# Mutating a nanobody against a phage tail protein

The target is a phage tail protein from Bacillales.

Target sequence: MKETFLVKHAVGGRAFIDTGKHPVPYTWEQQGEQWLFSVQMDQPEQIAELLKWKDELNVFVFQEFENEPTRKLWFYVSGDGVQFTEDKGELTIVATSNITYIPDQFSAQ

Starting nanobody, numbered sequentially along the chain: QVQLQESGGGLVQAGDSLRLSCAASGRTDSIDAMGWFRQAPGKEREFVAGIFWNNGWTHYADFVKGRFTISRDNVKNTVYLQMNSLKPEDTAVYYCAAKTQVGSINFAENYDYWGQGTQVTVSS

In silico complex, binder last:
């Protein structure tokens, strides 16, 4: 599986994080009814810009499989779930729900 | 390309400690991260701990946080899993894995290379 993690501005589509273009270390997992993302970031201007727009973010995970359609996950986040911890260089994002989309399954219609 | 060899498994009692090692050889310059996974009989393989190679950033599954510590020796191309306060539910085959592409550290599907596994058995 090949995985891409994206954090984009919802209005203009500007990417604050795009691991397909600029790799950064990250993890994500389901914790109870929530999803927790943790990302290592060290660029102050990028971090400040992301936090400025934290109420207007789209969070995506794309998963490409060798013999299956690409899976696209859209995560619903609020600005309250977005935190940056300076002494750890760590961005955390809490999502409360997601939509999974498999384009080939729908586009064939 | 990358070969992985685990060692250090065995039979221990609940509350004991054990240290696993995984030596990487071959094209180790391509490693993005290394991780430990485990599989108990009749269960799916599950993430235990991972370490990103370049900056040493670590991540742990919730069930092992505080008891296990992953570390690395970049000179020896070796990762370690220090397992403390072992419980019978920690009984499994433990697999070392390496990933060479960008992706989340905690998903087995992101890992290209796998060791053969080492058995850890924790008796009550």
């Amino acid at each position: 599986m090949k995985e891409t993690f994206l954090v984009k501005h919802a209005v203009g589509g500007r990417a604050f994080i795009d691991t397909g273009k600029h790799p950064v270390p990250y993890t994500w997992e389901q914790q109870g009814e929530q999803w927790l993302f943790s990302v290592q970031m060290d660029q102050p201007e990028q971090i400040a810009e992301l936090l400025k727009w934290k109420d207007e973010l789209n969070v995506f995970v794309f998963q490409e499989f060798e013999n299956e359609p690409t899976r696209k996950l859209w995560f619903y986040v609020s600005g309250d779930g977005v935190q940056f911890t300076e002494d750890k260089g760590e961005l955390t994002i809490v999502a409360t729900s997601n939509i999974t989309y498999i384009p080939d399954q729908f586009s064939a219609q | 390309q990358v070969q992985l060899q685990e060692s250090g498994g065995g039979l221990v009692q609940a509350g004991d400690s054990l240290r696993l090692s995984c030596a990487a050889s071959g094209r180790t310059d391509s490693i993005d991260a290394m991780g430990w996974f485990r599989q108990a009989p009749g269960k799916e393989r599950e993430f235990v701990a991972g370490i990103f190679w370049n900056n040493g950033w670590t991540h742990y599954a919730d069930f092992v946080k505080g008891r296990f510590t992953i570390s690395r020796d970049n000179v020896k191309n070796t990762v370690y899993l220090q397992m403390n306060s072992l419980k019978p539910e920690d009984t499994a085959v433990y697999y070392c894995a390496a990933k060479t592409q960008v992706g989340s550290i905690n998903f087995a599907e992101n890992y290209d290379y796998w060791g053969q596994g080492t058995q850890v058995t924790v008796s009550s």

Every structure and binding outcome here comes from computation, not from experiment.

## Round 1

The binder takes tryptophan in place of Asp32 in CDR1 and asparagine in place of Ser104 in CDR3. Asp32 has no lasting contact, while Ser104 lies against target Tyr26 and hydrogen-bonds to Glu3, Tyr26 and the Trp28 backbone.

Predicted affinity rises over the starting design, making this variant the reference. Trp32 covers target Pro23 and Val24, and Asn104 keeps the hydrogen bonds while also resting against Thr27 and Trp28. Either added surface could explain the gain.

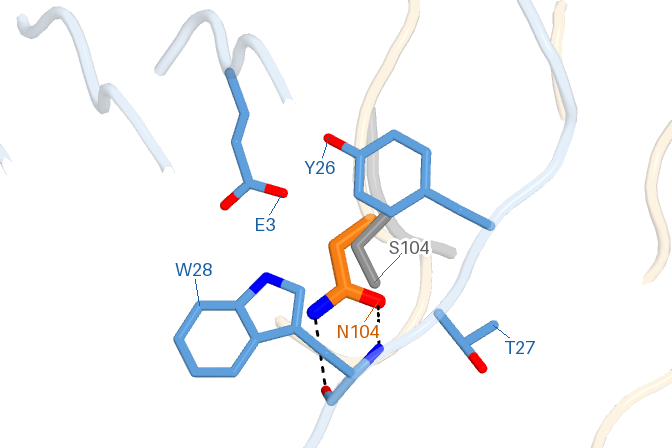
Asparagine (orange) in place of Ser104 (gray), with target Glu3, Tyr26, Thr27 and Trp28 in blue. Only one of the repeated predictions is pictured each time, with dashes for its possible hydrogen bonds; some don't hold up in repeat predictions, and the text doesn't count them.

## Round 2

Next come serine in place of Asn55, a CDR2 residue hydrogen-bonded to target Gln40, and tyrosine in place of Asn110, which grazes target Met1 and Glu3 from CDR3.

The modelled interface improves, and both mutations are kept. Ser55 preserves the Gln40 bond. Tyr110 lies against target Met1 and Glu3 and hydrogen-bonds to Glu3 and Gln63, so its longer reach may help, though neither mutation is tested alone.

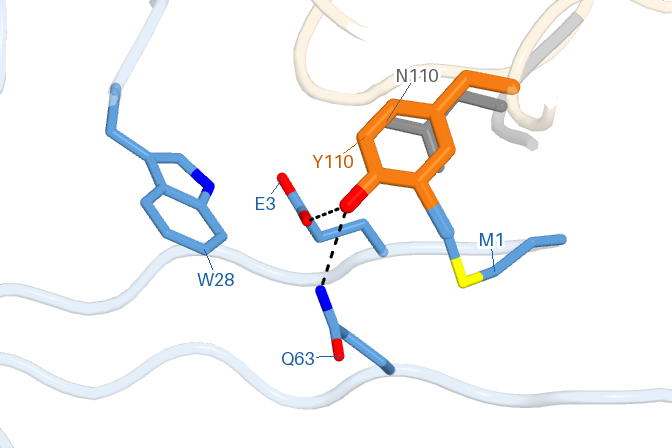
Tyrosine in place of Asn110, with target Met1, Glu3, Trp28 and Gln63.

## Round 3

Glycine goes in place of Ser55, the partner of target Gln40, and lysine in place of CDR3's Asn106, which hydrogen-bonds to target Glu29 and the Trp28 backbone.

Predicted affinity falls, so the reference stands. Lys106 forms a salt bridge with target Glu29, but this probably fails to repay the hydrogen bonds lost to Trp28 and Gln40.

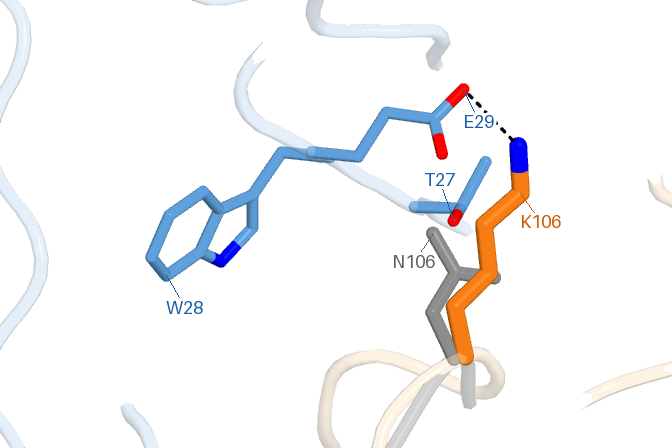
Lysine in place of Asn106, with target Thr27, Trp28 and Glu29.

## Round 4

This round puts leucine in place of Trp57 and tyrosine in place of Val102. From CDR2, Trp57 spreads across target Pro25, Tyr26, Ser38, Val39, Gln40 and Glu90; from CDR3, Val102 touches target Pro23.

The modelled interface deteriorates sharply, and the pair is dropped. The binder cannot be placed reliably, so contacts cannot tell us which mutation is responsible.

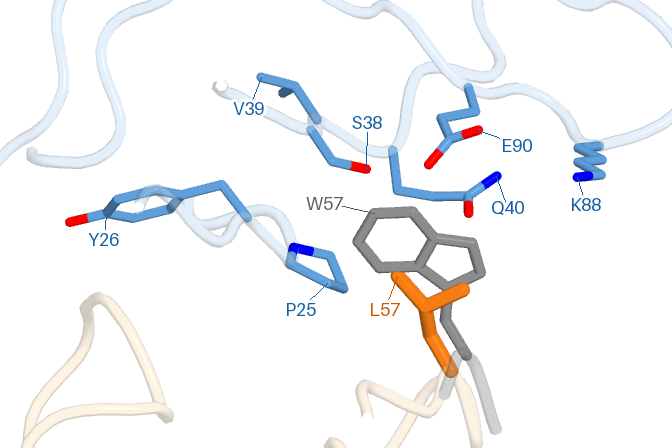
Leucine in place of Trp57, with target residues including Pro25, Tyr26, Gln40 and Glu90.

## Round 5

The single mutation is alanine in place of Gly103, a CDR3 residue that just brushes target Glu3 and Tyr26.

Predicted affinity falls, and glycine stays. Ala103 makes the same faint contacts, which leaves the loss unexplained; perhaps the loop needs glycine's backbone freedom.

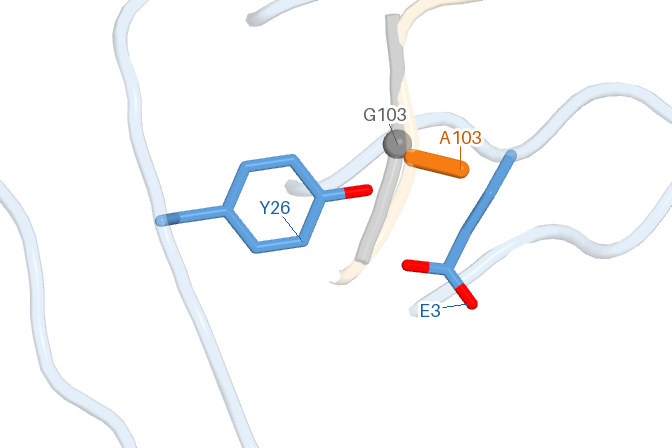
Alanine in place of Gly103, with target Glu3 and Tyr26.

## Round 6

Asparagine returns in place of Ser55, which bonds to target Gln40, alongside proline in place of Gly103, beside target Glu3 and Tyr26.

Predicted affinity falls steeply, leaving the reference unchanged. No dependable binding geometry emerges. Since earlier designs accommodate Asn55, the likelier cause is proline, which constrains the backbone and removes an amide hydrogen.

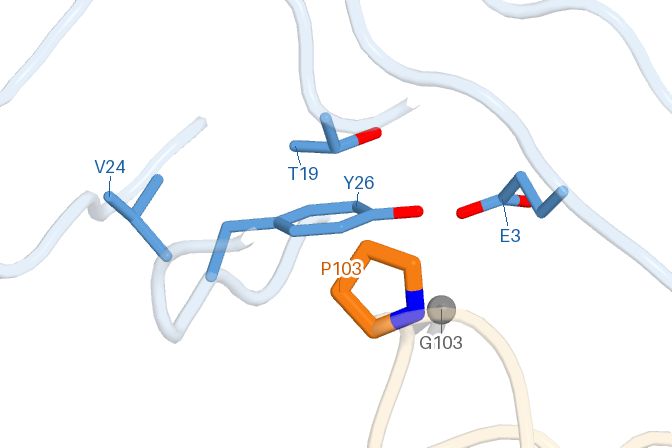
Proline in place of Gly103, overlaid on the earlier design's pose, with target Glu3, Thr19, Val24 and Tyr26.

## Round 7

Here CDR3 carries histidine in place of Phe107, whose ring only skims target Trp28.

The modelled interface improves greatly, and this becomes the reference. The contacts do not explain why: His107 has no steady partner, and binder Tyr110 loses its bond to target Gln63. A more polar ring may simply suit this part of the loop.

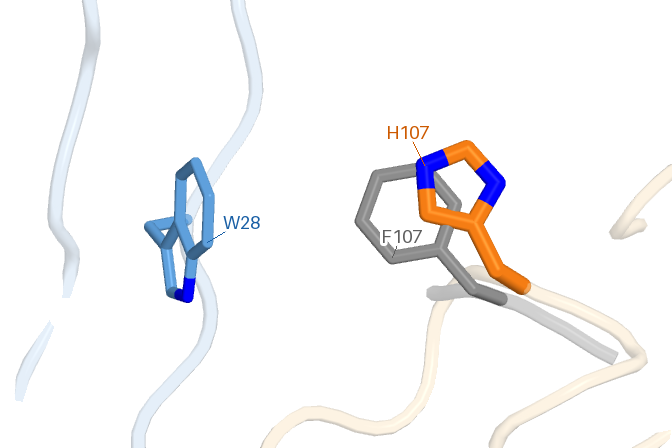
Histidine in place of Phe107, with target Trp28.

## Round 8

Aspartate is tried in place of Tyr110, which in the current reference leans on target Met1.

A large fall in predicted affinity follows, and tyrosine is retained. Asp110 hardly reaches Met1. A short, charged side chain is presumably a poor substitute for a ring against methionine, especially with target Glu3 nearby.

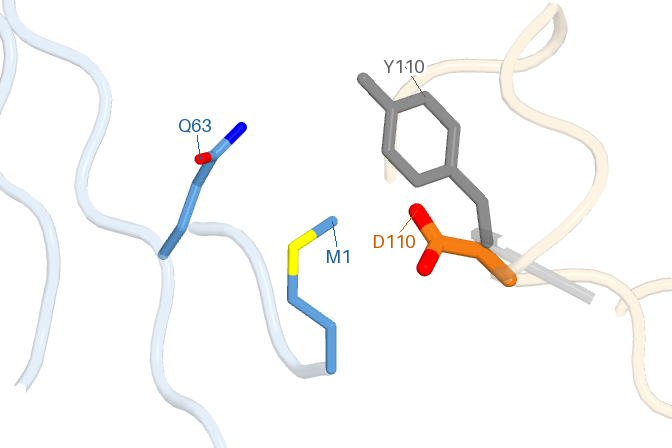
Aspartate in place of Tyr110, with target Met1 and Gln63.

## Round 9

The binder receives serine in place of Gly103, still in glancing contact with target Glu3 and Tyr26.

The modelled interface deteriorates, and serine is discarded. Ser103 adds only a faint touch on target Met1, although binder Tyr110 regains target Glu3. As with alanine, a backbone preference for glycine seems a better explanation than the contacts.

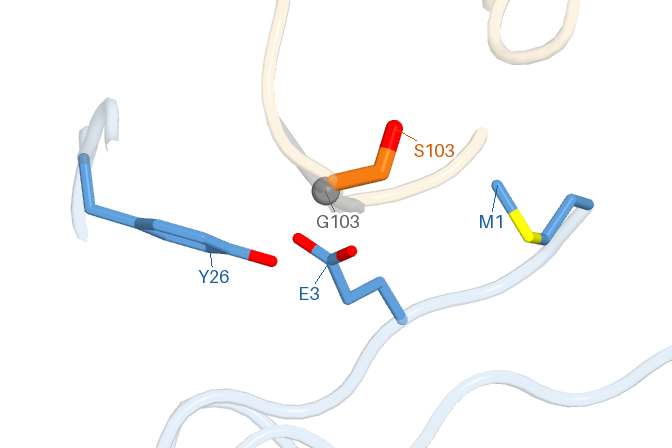
Serine in place of Gly103, with target Met1, Glu3 and Tyr26.

## Round 10

In CDR2, leucine goes in place of Phe52, whose ring lies along target Pro25, Tyr26 and Thr27.

Predicted affinity falls far below that of the reference, which is kept. Leu52 reaches only Pro25 and the binder shifts, separating its Trp32 from target Pro23 and Val24, and its Ser55 from target Gln40. The flat ring apparently helps seat the neighbouring side chains.

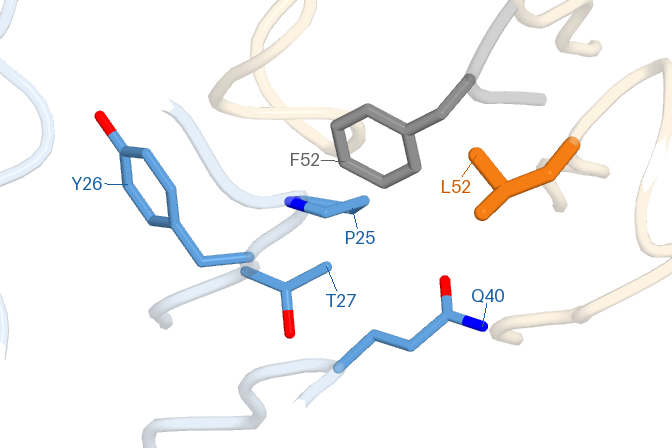
Leucine in place of Phe52, with target Pro25, Tyr26, Thr27 and Gln40.

## Round 11

Leucine in place of Trp57 now appears alone. The indole spans target Pro25, Tyr26, Ser38 to Gln40, and Glu90.

Predicted affinity is essentially unchanged, and the reference keeps tryptophan. Leu57 holds only Pro25 and Gln40, and binder Ser55 loses its Gln40 bond. The indole's broad footprint seems to matter less than its size suggests.

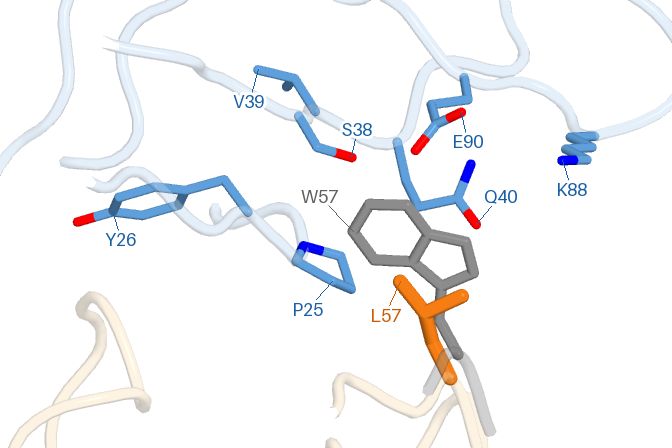
Leucine in place of Trp57, with target residues including Pro25, Ser38, Val39 and Gln40.

## Round 12

Leucine in place of Phe52 is paired with methionine in place of Val102. Phe52 covers target Pro25 to Thr27, while Val102 touches target Pro23 and shares a main-chain hydrogen bond with Glu3.

The modelled interface deteriorates severely, and neither is kept. The binder shifts: Leu52 touches only target Thr27, Met102 sits on target Pro25 and Tyr26, and binder Trp32 loses its contacts. Given round 10, leucine could suffice for the loss, leaving methionine's share uncertain.

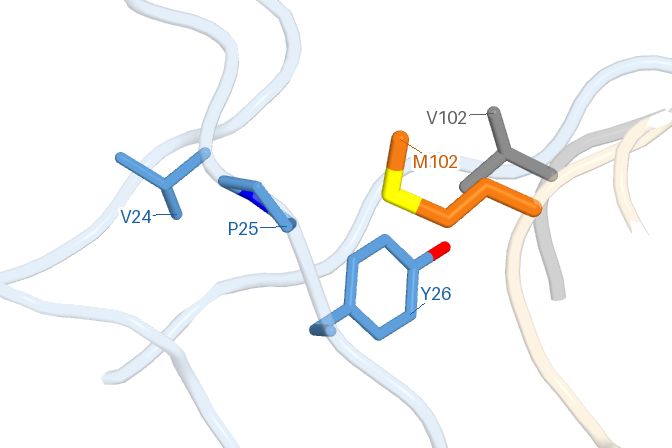
Methionine in place of Val102, with the old binder overlaid on the new pose beside target Val24, Pro25 and Tyr26.

## Round 13

CDR2 takes isoleucine in place of Phe52, over target Pro25 to Thr27, and leucine in place of His59, against target Thr27.

Predicted affinity falls heavily, and the reference holds. Leu59 still meets Thr27, but Ile52 retains only Pro25, and binder Trp57 loses target Val39 and Glu90. This fits a need for the ring at 52, though Leu59 may contribute.

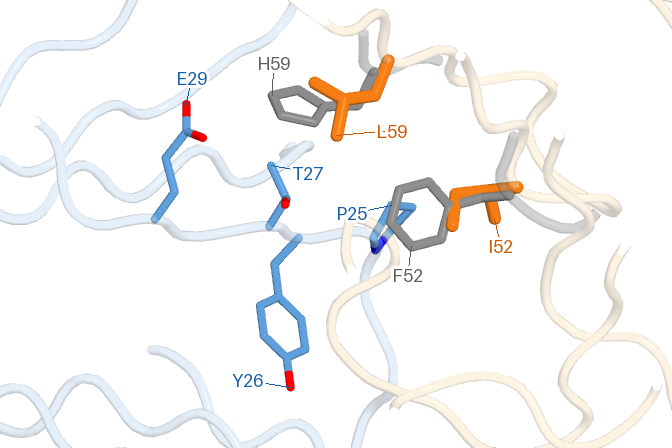
Isoleucine in place of Phe52 and leucine in place of His59, with target Pro25, Tyr26, Thr27 and Glu29.

## Round 14

CDR3 takes methionine in place of Ile105, which contacts target Thr27, and valine in place of Glu109, which contacts target Phe65.

The modelled interface deteriorates, so both are set aside. Met105 keeps Thr27, while Val109 trades Phe65 for target Met1. That exchange or methionine's greater flexibility might be the cost.

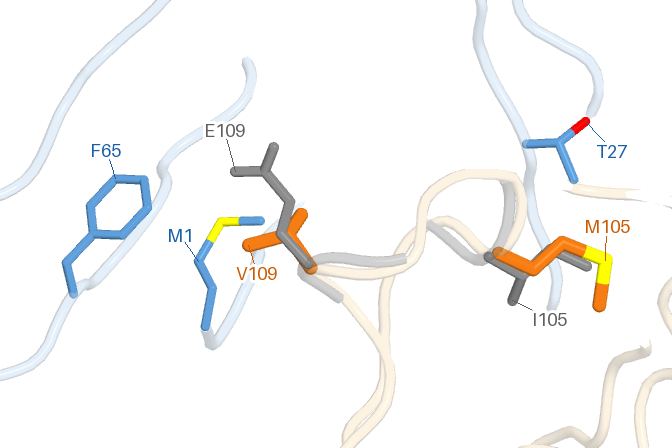
Valine in place of Glu109 and methionine in place of Ile105, with target Met1, Thr27 and Phe65.

## Round 15

Tyrosine in place of Val102 is tested alone. The valine rests on target Pro23 and bonds to the Glu3 backbone.

Predicted affinity falls, and valine remains. Tyr102 preserves both interactions, so the contacts offer no clear cause. Neither this mutation nor Leu57 alone matches the steep loss of round 4, suggesting that their effects compound.

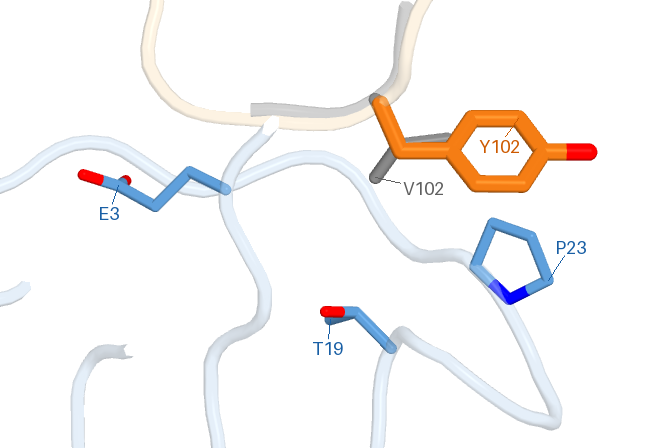
Tyrosine in place of Val102, with target Glu3, Thr19 and Pro23.

## Round 16

Leucine in place of Phe52, which covers target Pro25 to Thr27, is combined with alanine in place of Gly103, which grazes target Glu3 and Tyr26.

Predicted affinity falls sharply, and the reference is retained. The binder's placement is too uncertain to read contacts from, but each mutation is already unfavorable alone.

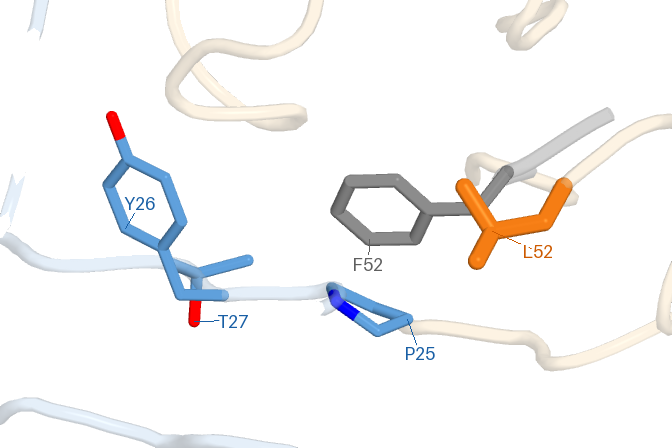
Leucine in place of Phe52, with target Pro25, Tyr26 and Thr27.

## What the predictions favor

The best design is the reference from round 7, carrying Trp32, Ser55, Asn104, His107 and Tyr110. Its interface is confidently modelled, and its predicted affinity is far above that of the start.

Final sequence: QVQLQESGGGLVQAGDSLRLSCAASGRTDSIWAMGWFRQAPGKEREFVAGIFWNSGWTHYADFVKGRFTISRDNVKNTVYLQMNSLKPEDTAVYYCAAKTQVGNINHAEYYDYWGQGTQVTVSS

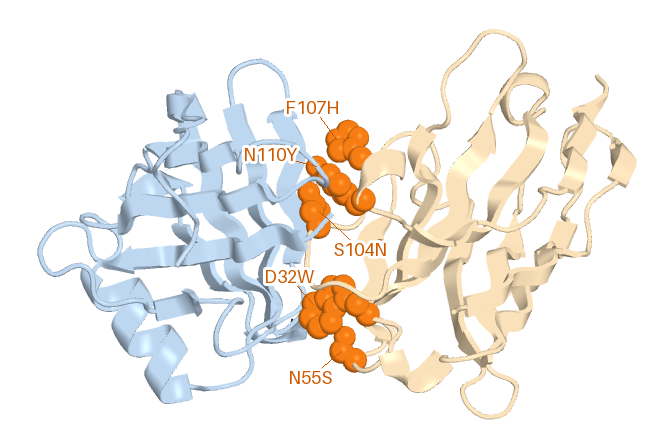
The final complex, with the target pale blue, the binder pale orange and the mutated side chains as orange spheres.

The predictions favor a binder that covers the target's Pro23 to Trp28 stretch with rings and hydrogen bonds while also engaging its N-terminus. The clearest preferences are for aromatics: binder Phe52 over target Pro25 to Thr27, and binder Tyr110 against target Met1. Binder Trp32 extends the hydrophobic cover, and Asn104 and Asn106 bond to the target's Trp28 backbone, though none of these three is tested alone.

Within CDR3, the models prefer glycine at 103, valine over tyrosine at 102, and histidine over phenylalanine at 107. Position 57 tolerates leucine on its own. The changes they disfavor are leucine or isoleucine at 52, aspartate at 110, and every side chain tried at 103.